User: The target is a polymerase beta nucleotidyltransferase domain-containing protein from Caldisericota.

Target sequence: MYKIVKDKIQRQKEYIEKAKVYIINLSKRIDIIEAFVIGSVSRGDFNDASDIDVVIIAKKLPKHPIERMKLLYENIPPLIEPKAYTEEEFQRLLKKQNPIAEETVKIGIKIYPTF

Starting minibinder: MSEEEEREEKLYELKETEKKIRSLSDSVREAIDDEDEDPMSPEWLREIKEEFEKLYDEFMEELKELLEEQ

Co-folded model of the target and the binder:
Amino acid sequence: MYKIVKDKIQRQKEYIEKAKVYIINLSKRIDIIEAFVIGSVSRGDFNDASDIDVVIIAKKLPKHPIERMKLLYENIPPLIEPKAYTEEEFQRLLKKQNPIAEETVKIGIKIYPTF
Amino acid sequence: MSEEEEREEKLYELKETEKKIRSLSDSVREAIDDEDEDPMSPEWLREIKEEFEKLYDEFMEELKELLEEQ
């Protein structure tokens, strides 16, 4: 029981590190303000097949979702599922009680900035 | 590469295409919710339609490849 819990915490840390690698590479192409891991990884109820849900808040992003998706999925590591917003977009989502935005604020694990 | 490894790679590709479809669908839902602030233009709608068609074709081809390996 105790050993299983320690192994899960270590796997969570490994998934967080994968998300950090993605964000570091992405930050070379866009101005990231903050990034978070959310979803099953942040809650600790993930399995080996789970996606790593990453929310990115950036200064500027392509307005068109197709161009934004192309940007986010360029050289994307396995399992990463990214969503990106500008500060203005994220604030509007919060005001409308969007589930992704609320989850980010409530349980998001901040992975950027790293210093 | 073994037949099992080839199938796993194809299932991975299918999952990745499904994620792109879902991501684009989420973006459309968010745009609908934001219509009063940032209305979807005819050009925007046309480009979204074309991208869904492209992703759907990719998804169907990936399914076809899995069916052919039976």
């Amino acid at each position: 029981m105790y050993k299983i819990v320690k192994d899960k915490i270590q796997r969570q840390k490994e998934y967080i590190e994968k998300a950090k690698v993605y964000i570091i590479n992405l930050s070379k192409r866009i101005d990231i303000i903050e990034a978070f891991v959310i979803g099953s990884v942040s809650r600790g109820d993930f399995n080996d097949a789970s996606d790593i849900d990453v929310v990115i808040i950036a200064k500027k992003l392509p307005k068109h979702p197709i161009e934004r998706m192309k940007l986010l999925y360029e050289n994307i590591p396995p399992l990463i599922e990214p969503k990106a917003y500008t500060e203005e977009e994220f604030q509007r989502l919060l005001k409308k009680q969007n589930p992704i935005a609320e989850e980010t604020v409530k349980i998001g694990i901040k992975i950027y900035p790293t210093f | 590469m073994s037949e099992e490894e080839e199938r796993e790679e194809k299932l991975y590709e299918l999952k990745e295409t499904e994620k792109k479809i879902r991501s684009l669908s989420d973006s459309v839902r968010e745009a609908i919710d934001d219509e009063d602030e940032d209305p979807m233009s005819p050009e925007w709608l046309r480009e979204i339609k074309e991208e869904f068609e492209k992703l759907y074709d990719e998804f169907m081809e990936e399914l076809k490849e899995l069916l052919e390996e039976q």

Advisor: Every structure and change in binding here is a prediction, not a measurement.

User: The first round makes K15L, K19R and K20Y in the binder's helix 1. Is predicted binding lower or higher?

Advisor: The starting design has no reliable placement on the target, so what these lysines touch is unknown. Predicted binding is essentially the same after the mutations. The placement stays uncertain, and the start remains the running best.

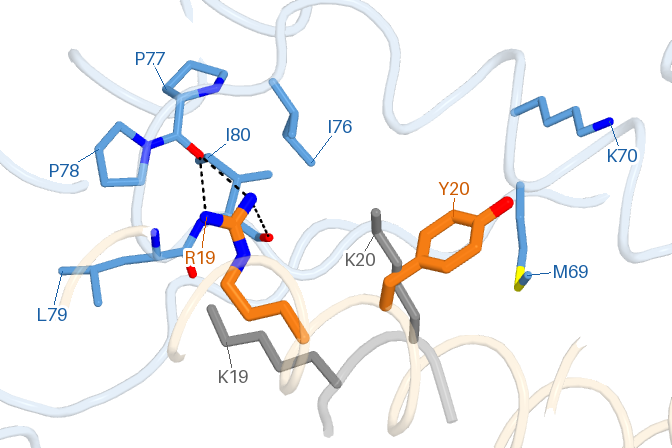
K19R and K20Y near target M69, K70 and I76 to I80, with old side chains gray, new ones orange and target residues blue. Dashes in these pictures mark polar contacts in a single prediction; the text follows the consensus of the predictions, so the two can differ.

User: Y12 is also in helix 1, its partners unknown. Before I order Y12A, is it expected to hurt binding?

Advisor: Yes, predicted binding suffers. The aromatic ring is gone, but without a dependable pose I cannot tie that to a lost contact.

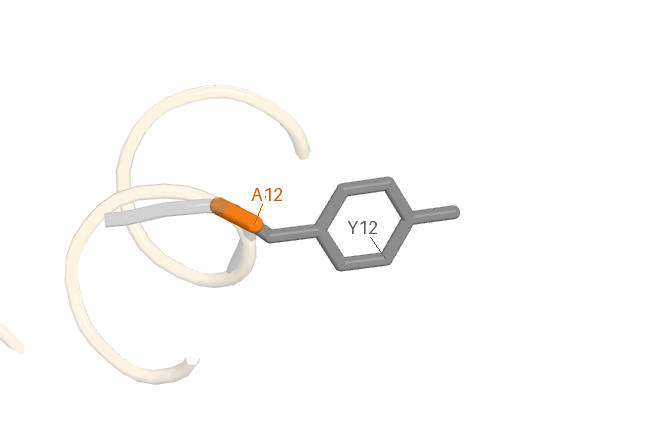
Y12A, with the old binder laid onto the new pose.

User: Tell me plainly whether K20I in helix 1, with E47N and I48F in helix 2, helps or harms.

Advisor: None of the old residues has known contacts. The set harms predicted binding. The variant finds no settled position either, and no single mutation can take the blame.

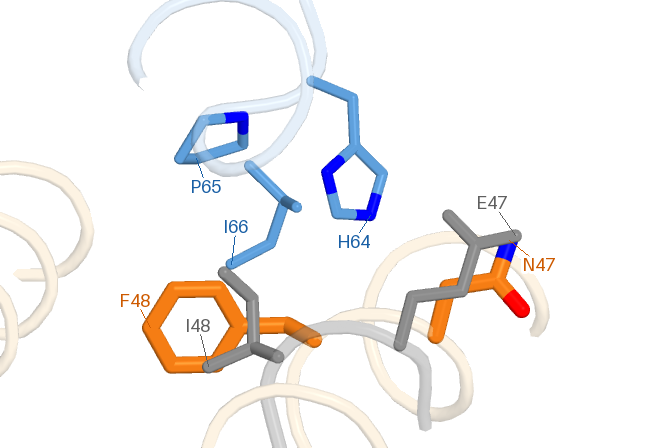
I48F and E47N beside target H64, P65 and I66.

User: Does S27E, replacing a helix 1 serine with no established partner, weaken binding?

Advisor: Yes, it is predicted to. It adds negative charge to an already acidic binder, but there are no trustworthy contacts to show whether that is why.

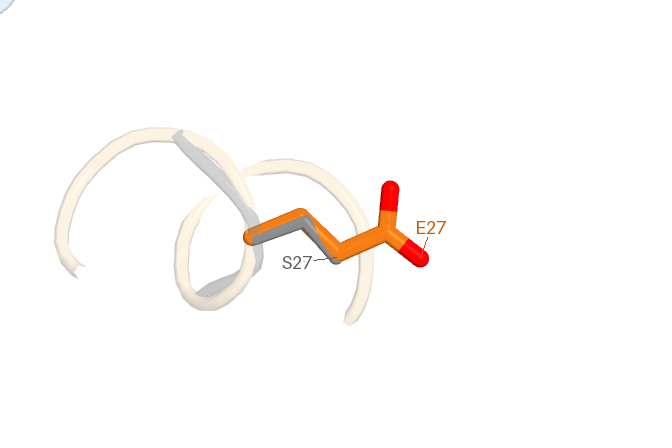
S27E, with the old binder superposed on the new pose.

User: R22N and E30K in helix 1, plus D34N in the loop, all with unknown contacts: keep or toss?

Advisor: Toss; modelled binding worsens. Several charges change at once and the pose is still unresolved, so the cause is unclear.

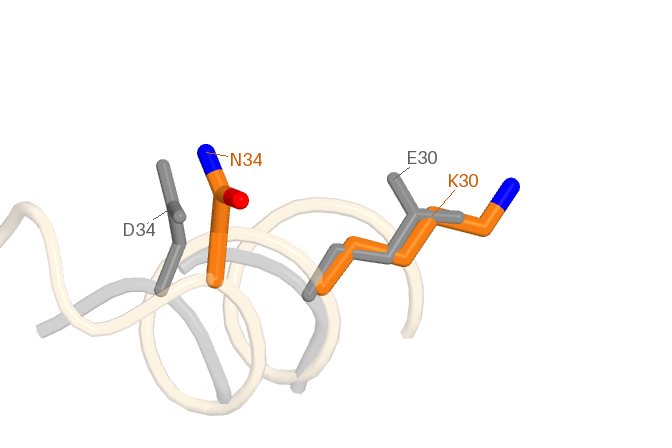
D34N and E30K, with the old binder overlaid on the new pose.

User: I only have budget for improvements. Does Y12F qualify, back at the tyrosine whose partners are unknown?

Advisor: It doesn't; predicted binding is flat, and the placement is still doubtful. Phenylalanine retains the ring that alanine lacks, which suggests the ring matters more than the hydroxyl.

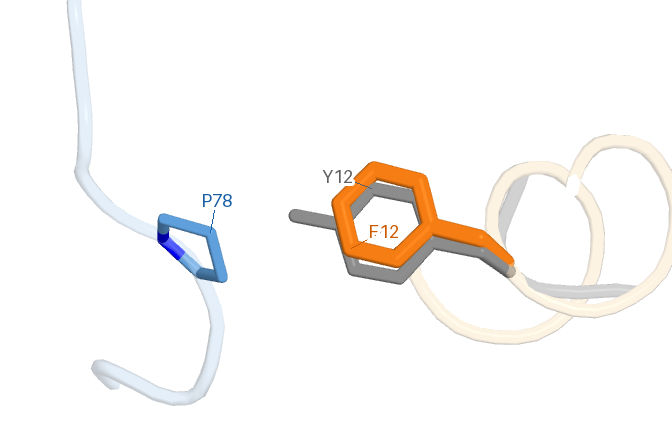
Y12F near target P78.

User: Is binding lower or higher after K19L and S23V in helix 1 and W44H in helix 2? Their original contacts are undefined too.

Advisor: Lower, by prediction. Helix 1 becomes greasier and helix 2 trades a large ring for a smaller one, but no credible interface emerges to explain the drop. The start is still the running best.

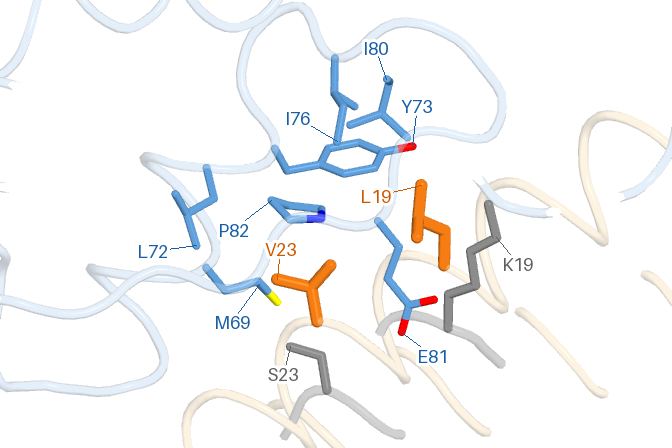
K19L and S23V near target M69, L72, Y73 and I76.

User: K19G, D26H and V28T change helix 1 residues with no assigned partners. Before I order them together, do they hurt binding?

Advisor: No, they are predicted to help, and this becomes the running best. The binder now takes a definite pose. The G19 backbone hydrogen-bonds to target Y73, H26 rests against target K83 and Y85, and T28 grazes target P65. Glycine may let the helix approach Y73, while histidine offers a flat surface for packing, but their contributions cannot be separated.

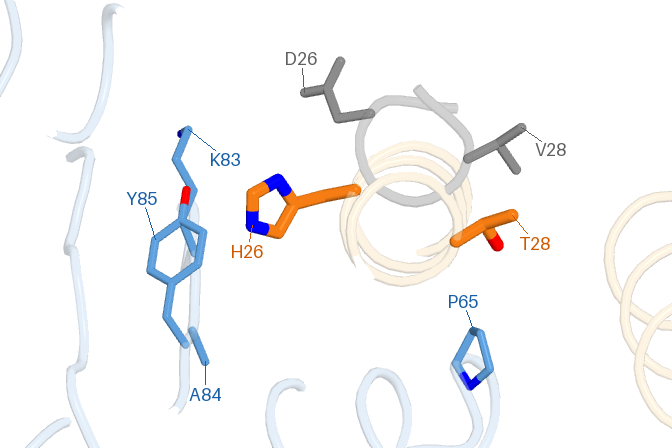
D26H and V28T with target P65, K83, A84 and Y85.

User: G19 has that bond to target Y73, loop residue D38 forms a salt bridge with target K63, and I48 lies against target P65. Plainly, does combining G19F, D38G and I48V help or harm?

Advisor: It harms predicted binding, and the pose becomes unreliable again. Phenylalanine may crowd target Y73. That would fit the uncertain poses with lysine, arginine and leucine at position 19, though other mutations cloud each comparison, and losing the D38 charge could matter too.

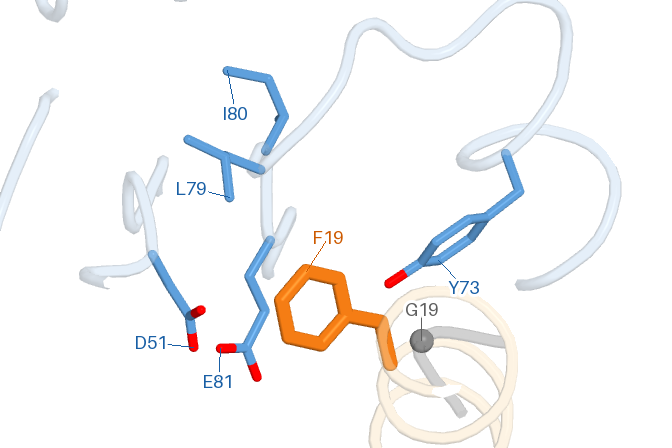
G19F among target D51, Y73, L79, I80 and E81.

User: Binder K20 leans on target Y73. Does K20Q weaken binding?

Advisor: No, computed binding looks unaffected. Q20 meets the same ring, so the contact probably relies on the side chain's carbon stretch more than its charge. The running best retains K20.

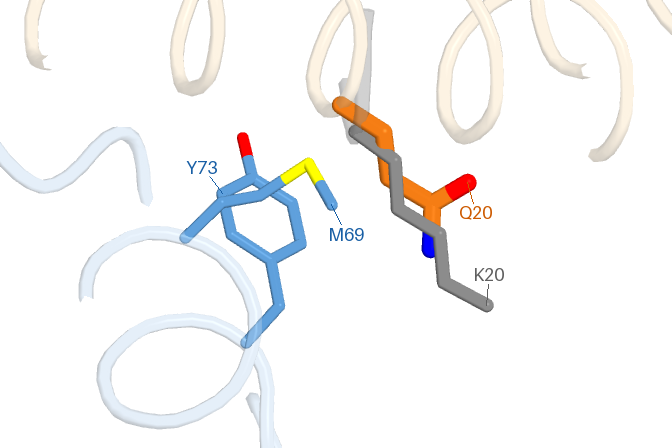
K20Q beside target M69 and Y73.

User: In the running best, S27 sits against target P65 and R68. S27Q: keep or toss?

Advisor: Either; predicted binding is unaffected, so S27 stays. Q27 touches the same pair. Elsewhere, binder H26 loses its packing with target Y85, while binder E30 no longer lies close to the like-charged target E89. Those effects may offset each other.

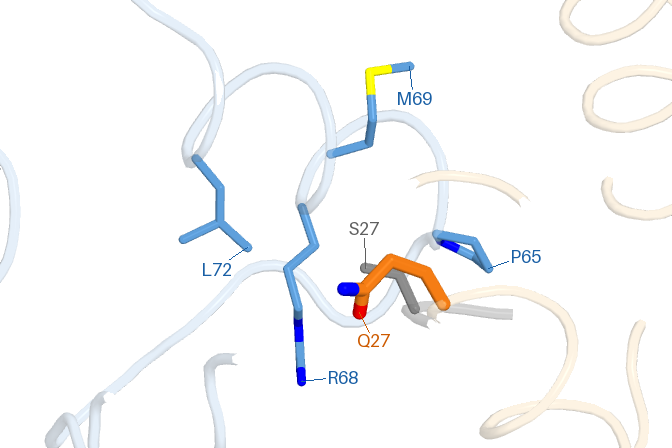
S27Q with target P65, R68, M69 and L72.

User: L24, in helix 1, nestles against target P65 and I66. Does L24P earn a place in my budget?

Advisor: It doesn't; predicted binding falls steeply, and the binder can no longer be placed with confidence. Proline lacks the backbone NH that a helix needs for hydrogen bonding, so it likely distorts helix 1 as well as removing leucine's hydrophobic contact.

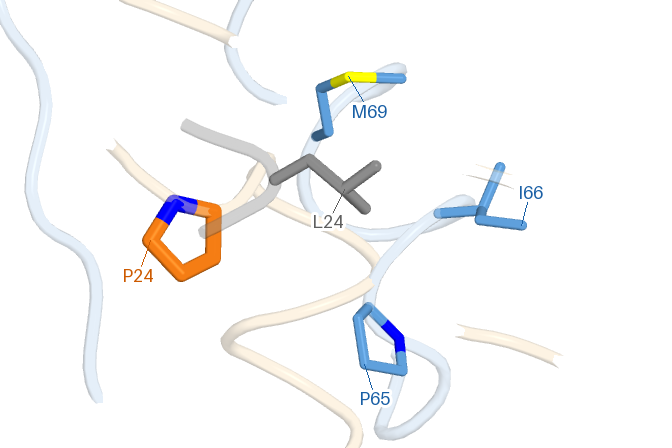
L24P, with the variant laid onto the earlier design's pose, near target P65, I66 and M69.

User: K15, earlier in helix 1, only just reaches target A49, D51 and L79. Is binding lower or higher after K15W?

Advisor: Neither; it is predicted to be essentially the same, and the running best keeps K15. W15 spreads over target I76, P77, P78 and L79, and binder Y12 gains a hydrogen bond to the backbone of target I76. A large ring seems a natural match for that nonpolar stretch, so the contacts do not explain the lack of a gain.

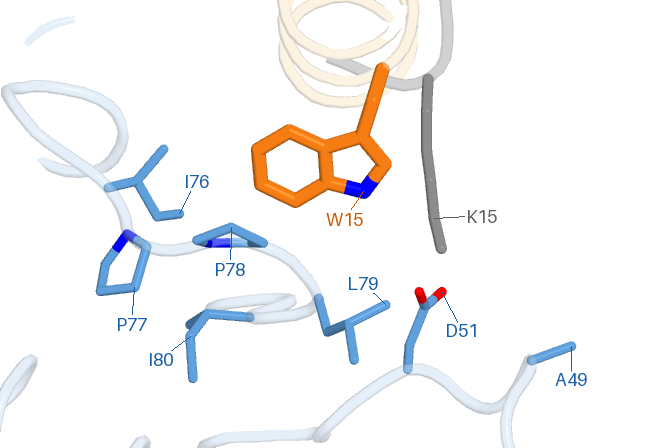
K15W near target A49, D51 and I76 to I80.

User: Back to S27 and its contacts with target P65 and R68. Before I put S27N on the order sheet, does it hurt binding?

Advisor: No, it is predicted to help a great deal, making this the running best. N27 holds both contacts and adds a hydrogen bond to the backbone of target P65. Binder H26 also gains a hydrogen bond to target Y85, and binder I48 now reaches target I66.

Asparagine's amide seems to have just the reach to donate to that backbone carbonyl. Serine is probably too short and glutamine too long, while glutamate, tried on the starting design, has no donor to offer.

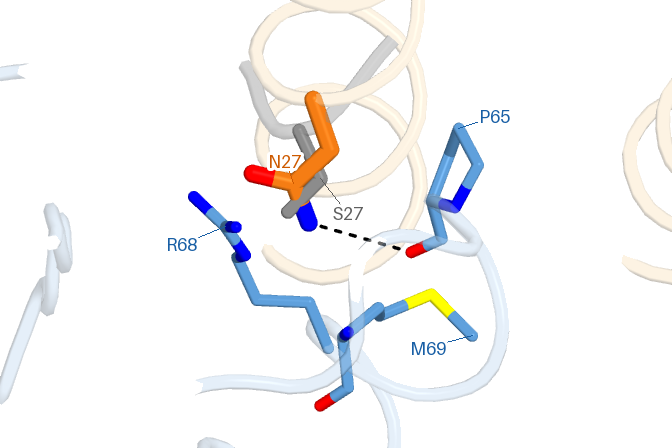
S27N beside target P65, R68 and M69.

User: In helix 1, E16 skims target Y73 and I76, and E30 skims target Y85 and L93. Loop residue D38 now rests on target K63. Tell me plainly whether E16M, E30K and D38M together help or harm.

Advisor: Neither, really, in the prediction, and the set is not carried forward. M16 settles against target Y73 and I76, and M38 against target K63. K30 lies against target Y85 and E89 and forms a salt bridge with the latter, but it also approaches the target's positive R68 and R92. Binder D34 loses its salt bridge to target K63. The gains and costs plausibly cancel.

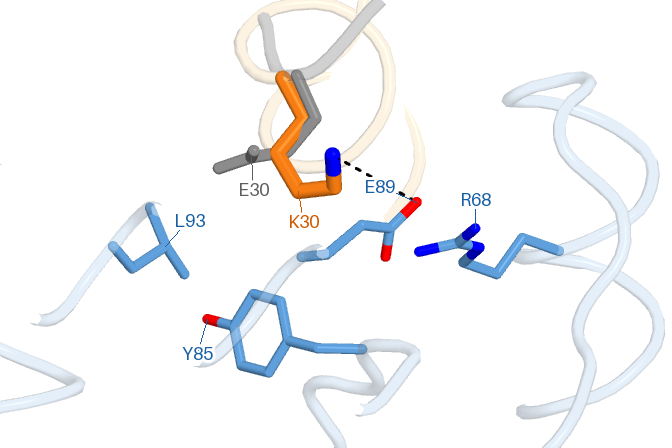
E30K among target R68, Y85, E89 and L93.

User: So E30 still only brushes target Y85 and L93. Does E30L weaken binding?

Advisor: No, it strengthens predicted binding and joins the running best. L30 packs against target Y85, and binder T28 sits more firmly on target P65. With target E89, R68 and R92 nearby, either charge at position 30 risks repulsion. Leucine probably suits the spot because it covers the tyrosine while carrying no charge.

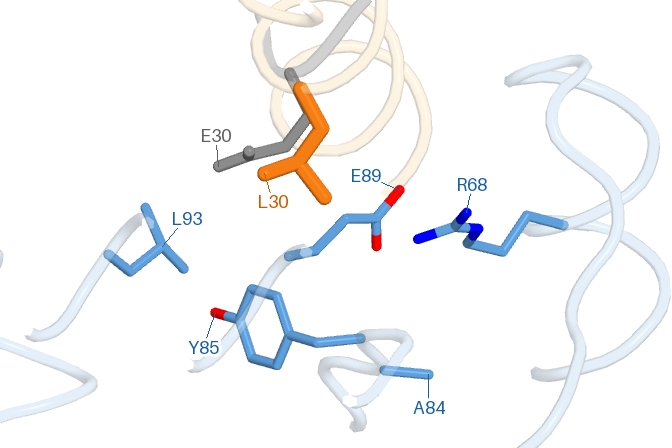
E30L with target R68, A84, Y85, E89 and L93.

User: In helix 2, I48 lies against target P65 and I66. I48V on its own: keep or toss?

Advisor: Either; modelled binding is unaffected, so I48 stays. V48 keeps both partners despite being a carbon shorter, which suggests that a smaller branched side chain is enough here. Farther away, binder K15 loses the hydrogen bond to the target A49 backbone and the salt bridge with target D51 that it makes in the running best, at no evident cost. The result also hints that G19F or D38G drives the drop in the earlier round containing I48V, although the background differs.

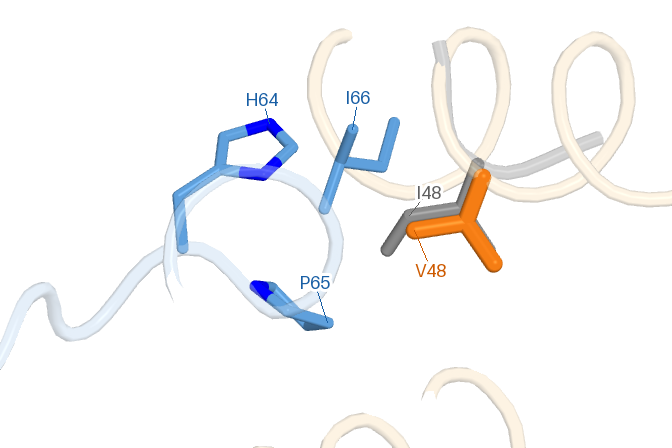
I48V beside target H64, P65 and I66.

User: D36, in the binder's loop, has no lasting contact with the target. With my budget limited to improvements, does D36E qualify?

Advisor: It doesn't; computed binding is flat, and the running best keeps D36. The longer glutamate reaches target K63 and forms a salt bridge. Other acidic residues in the loop already pair with that lysine, so one more partner probably adds little.

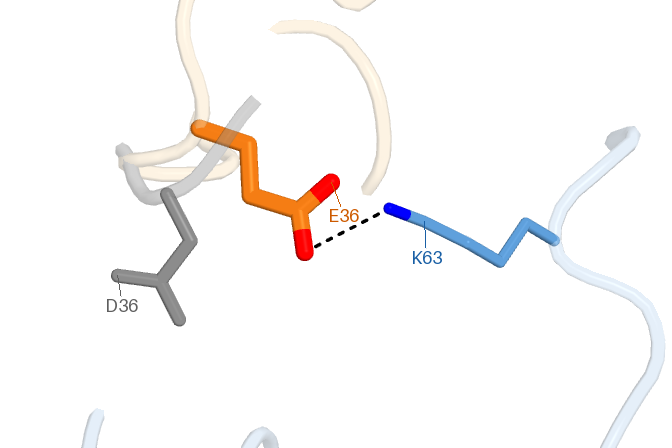
D36E near target K63.

User: W44, in helix 2, covers target K63, H64 and P65. Is binding lower or higher after W44M?

Advisor: Neither; the prediction is essentially the same, and W44 stays. Of those three, M44 touches only H64, and binder I48 loses its contact with target I66. The full breadth of the tryptophan therefore seems dispensable, perhaps because helix 1 supplies most of the hold.

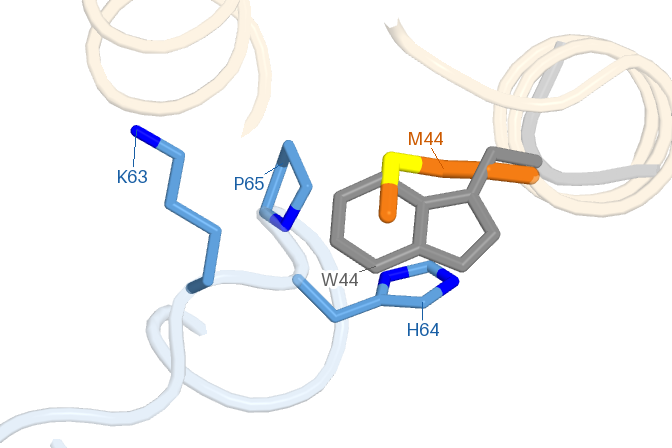
W44M with target K63, H64 and P65.

User: Which design is best overall?

Advisor: The one carrying K19G, D26H, S27N, V28T and E30L. It is predicted to bind far better than the start, and its interface is modelled with confidence.

Final sequence: MSEEEEREEKLYELKETEGKIRSLSHNTRLAIDDEDEDPMSPEWLREIKEEFEKLYDEFMEELKELLEEQ

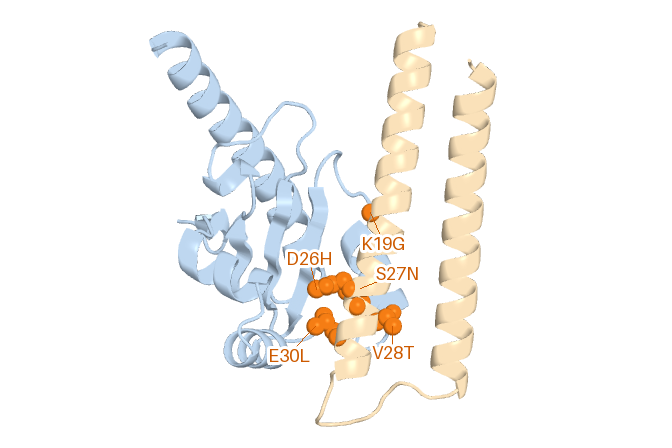
The whole final complex, with the target pale blue, the binder pale orange and the side chains that differ from the start as orange spheres.

User: What does this target want from a binder?

Advisor: The predictions favor a helix laid across target P65, M69, Y73 and Y85. The clearest preference is for asparagine at binder position 27, a short amide that hydrogen-bonds to the target P65 backbone. At position 30 they favor an uncharged, hydrophobic side chain such as leucine against target Y85. G19, H26 and T28 are favored as a set, with glycine close to target Y73, histidine on target K83 and Y85, and threonine on target P65.

Binder L24 and I48 add hydrophobic packing on target P65 and I66. Around that center, binder K15 and R22 pair with target D51, R22 also with target E81, and the binder's acidic loop with target K63 and K96. Binder positions 15, 20, 36, 44 and 48 each tolerate a single mutation, but new contacts at 15 and 36 bring no predicted gain.

The predictions argue against proline at position 24 and, on the evidence of the poorly placed starting design, against glutamate at 27 or removing the ring at 12. Either charge at 30 looks less suitable than leucine, and a bulky side chain at 19 is probably best avoided, though that inference rests on combined mutations.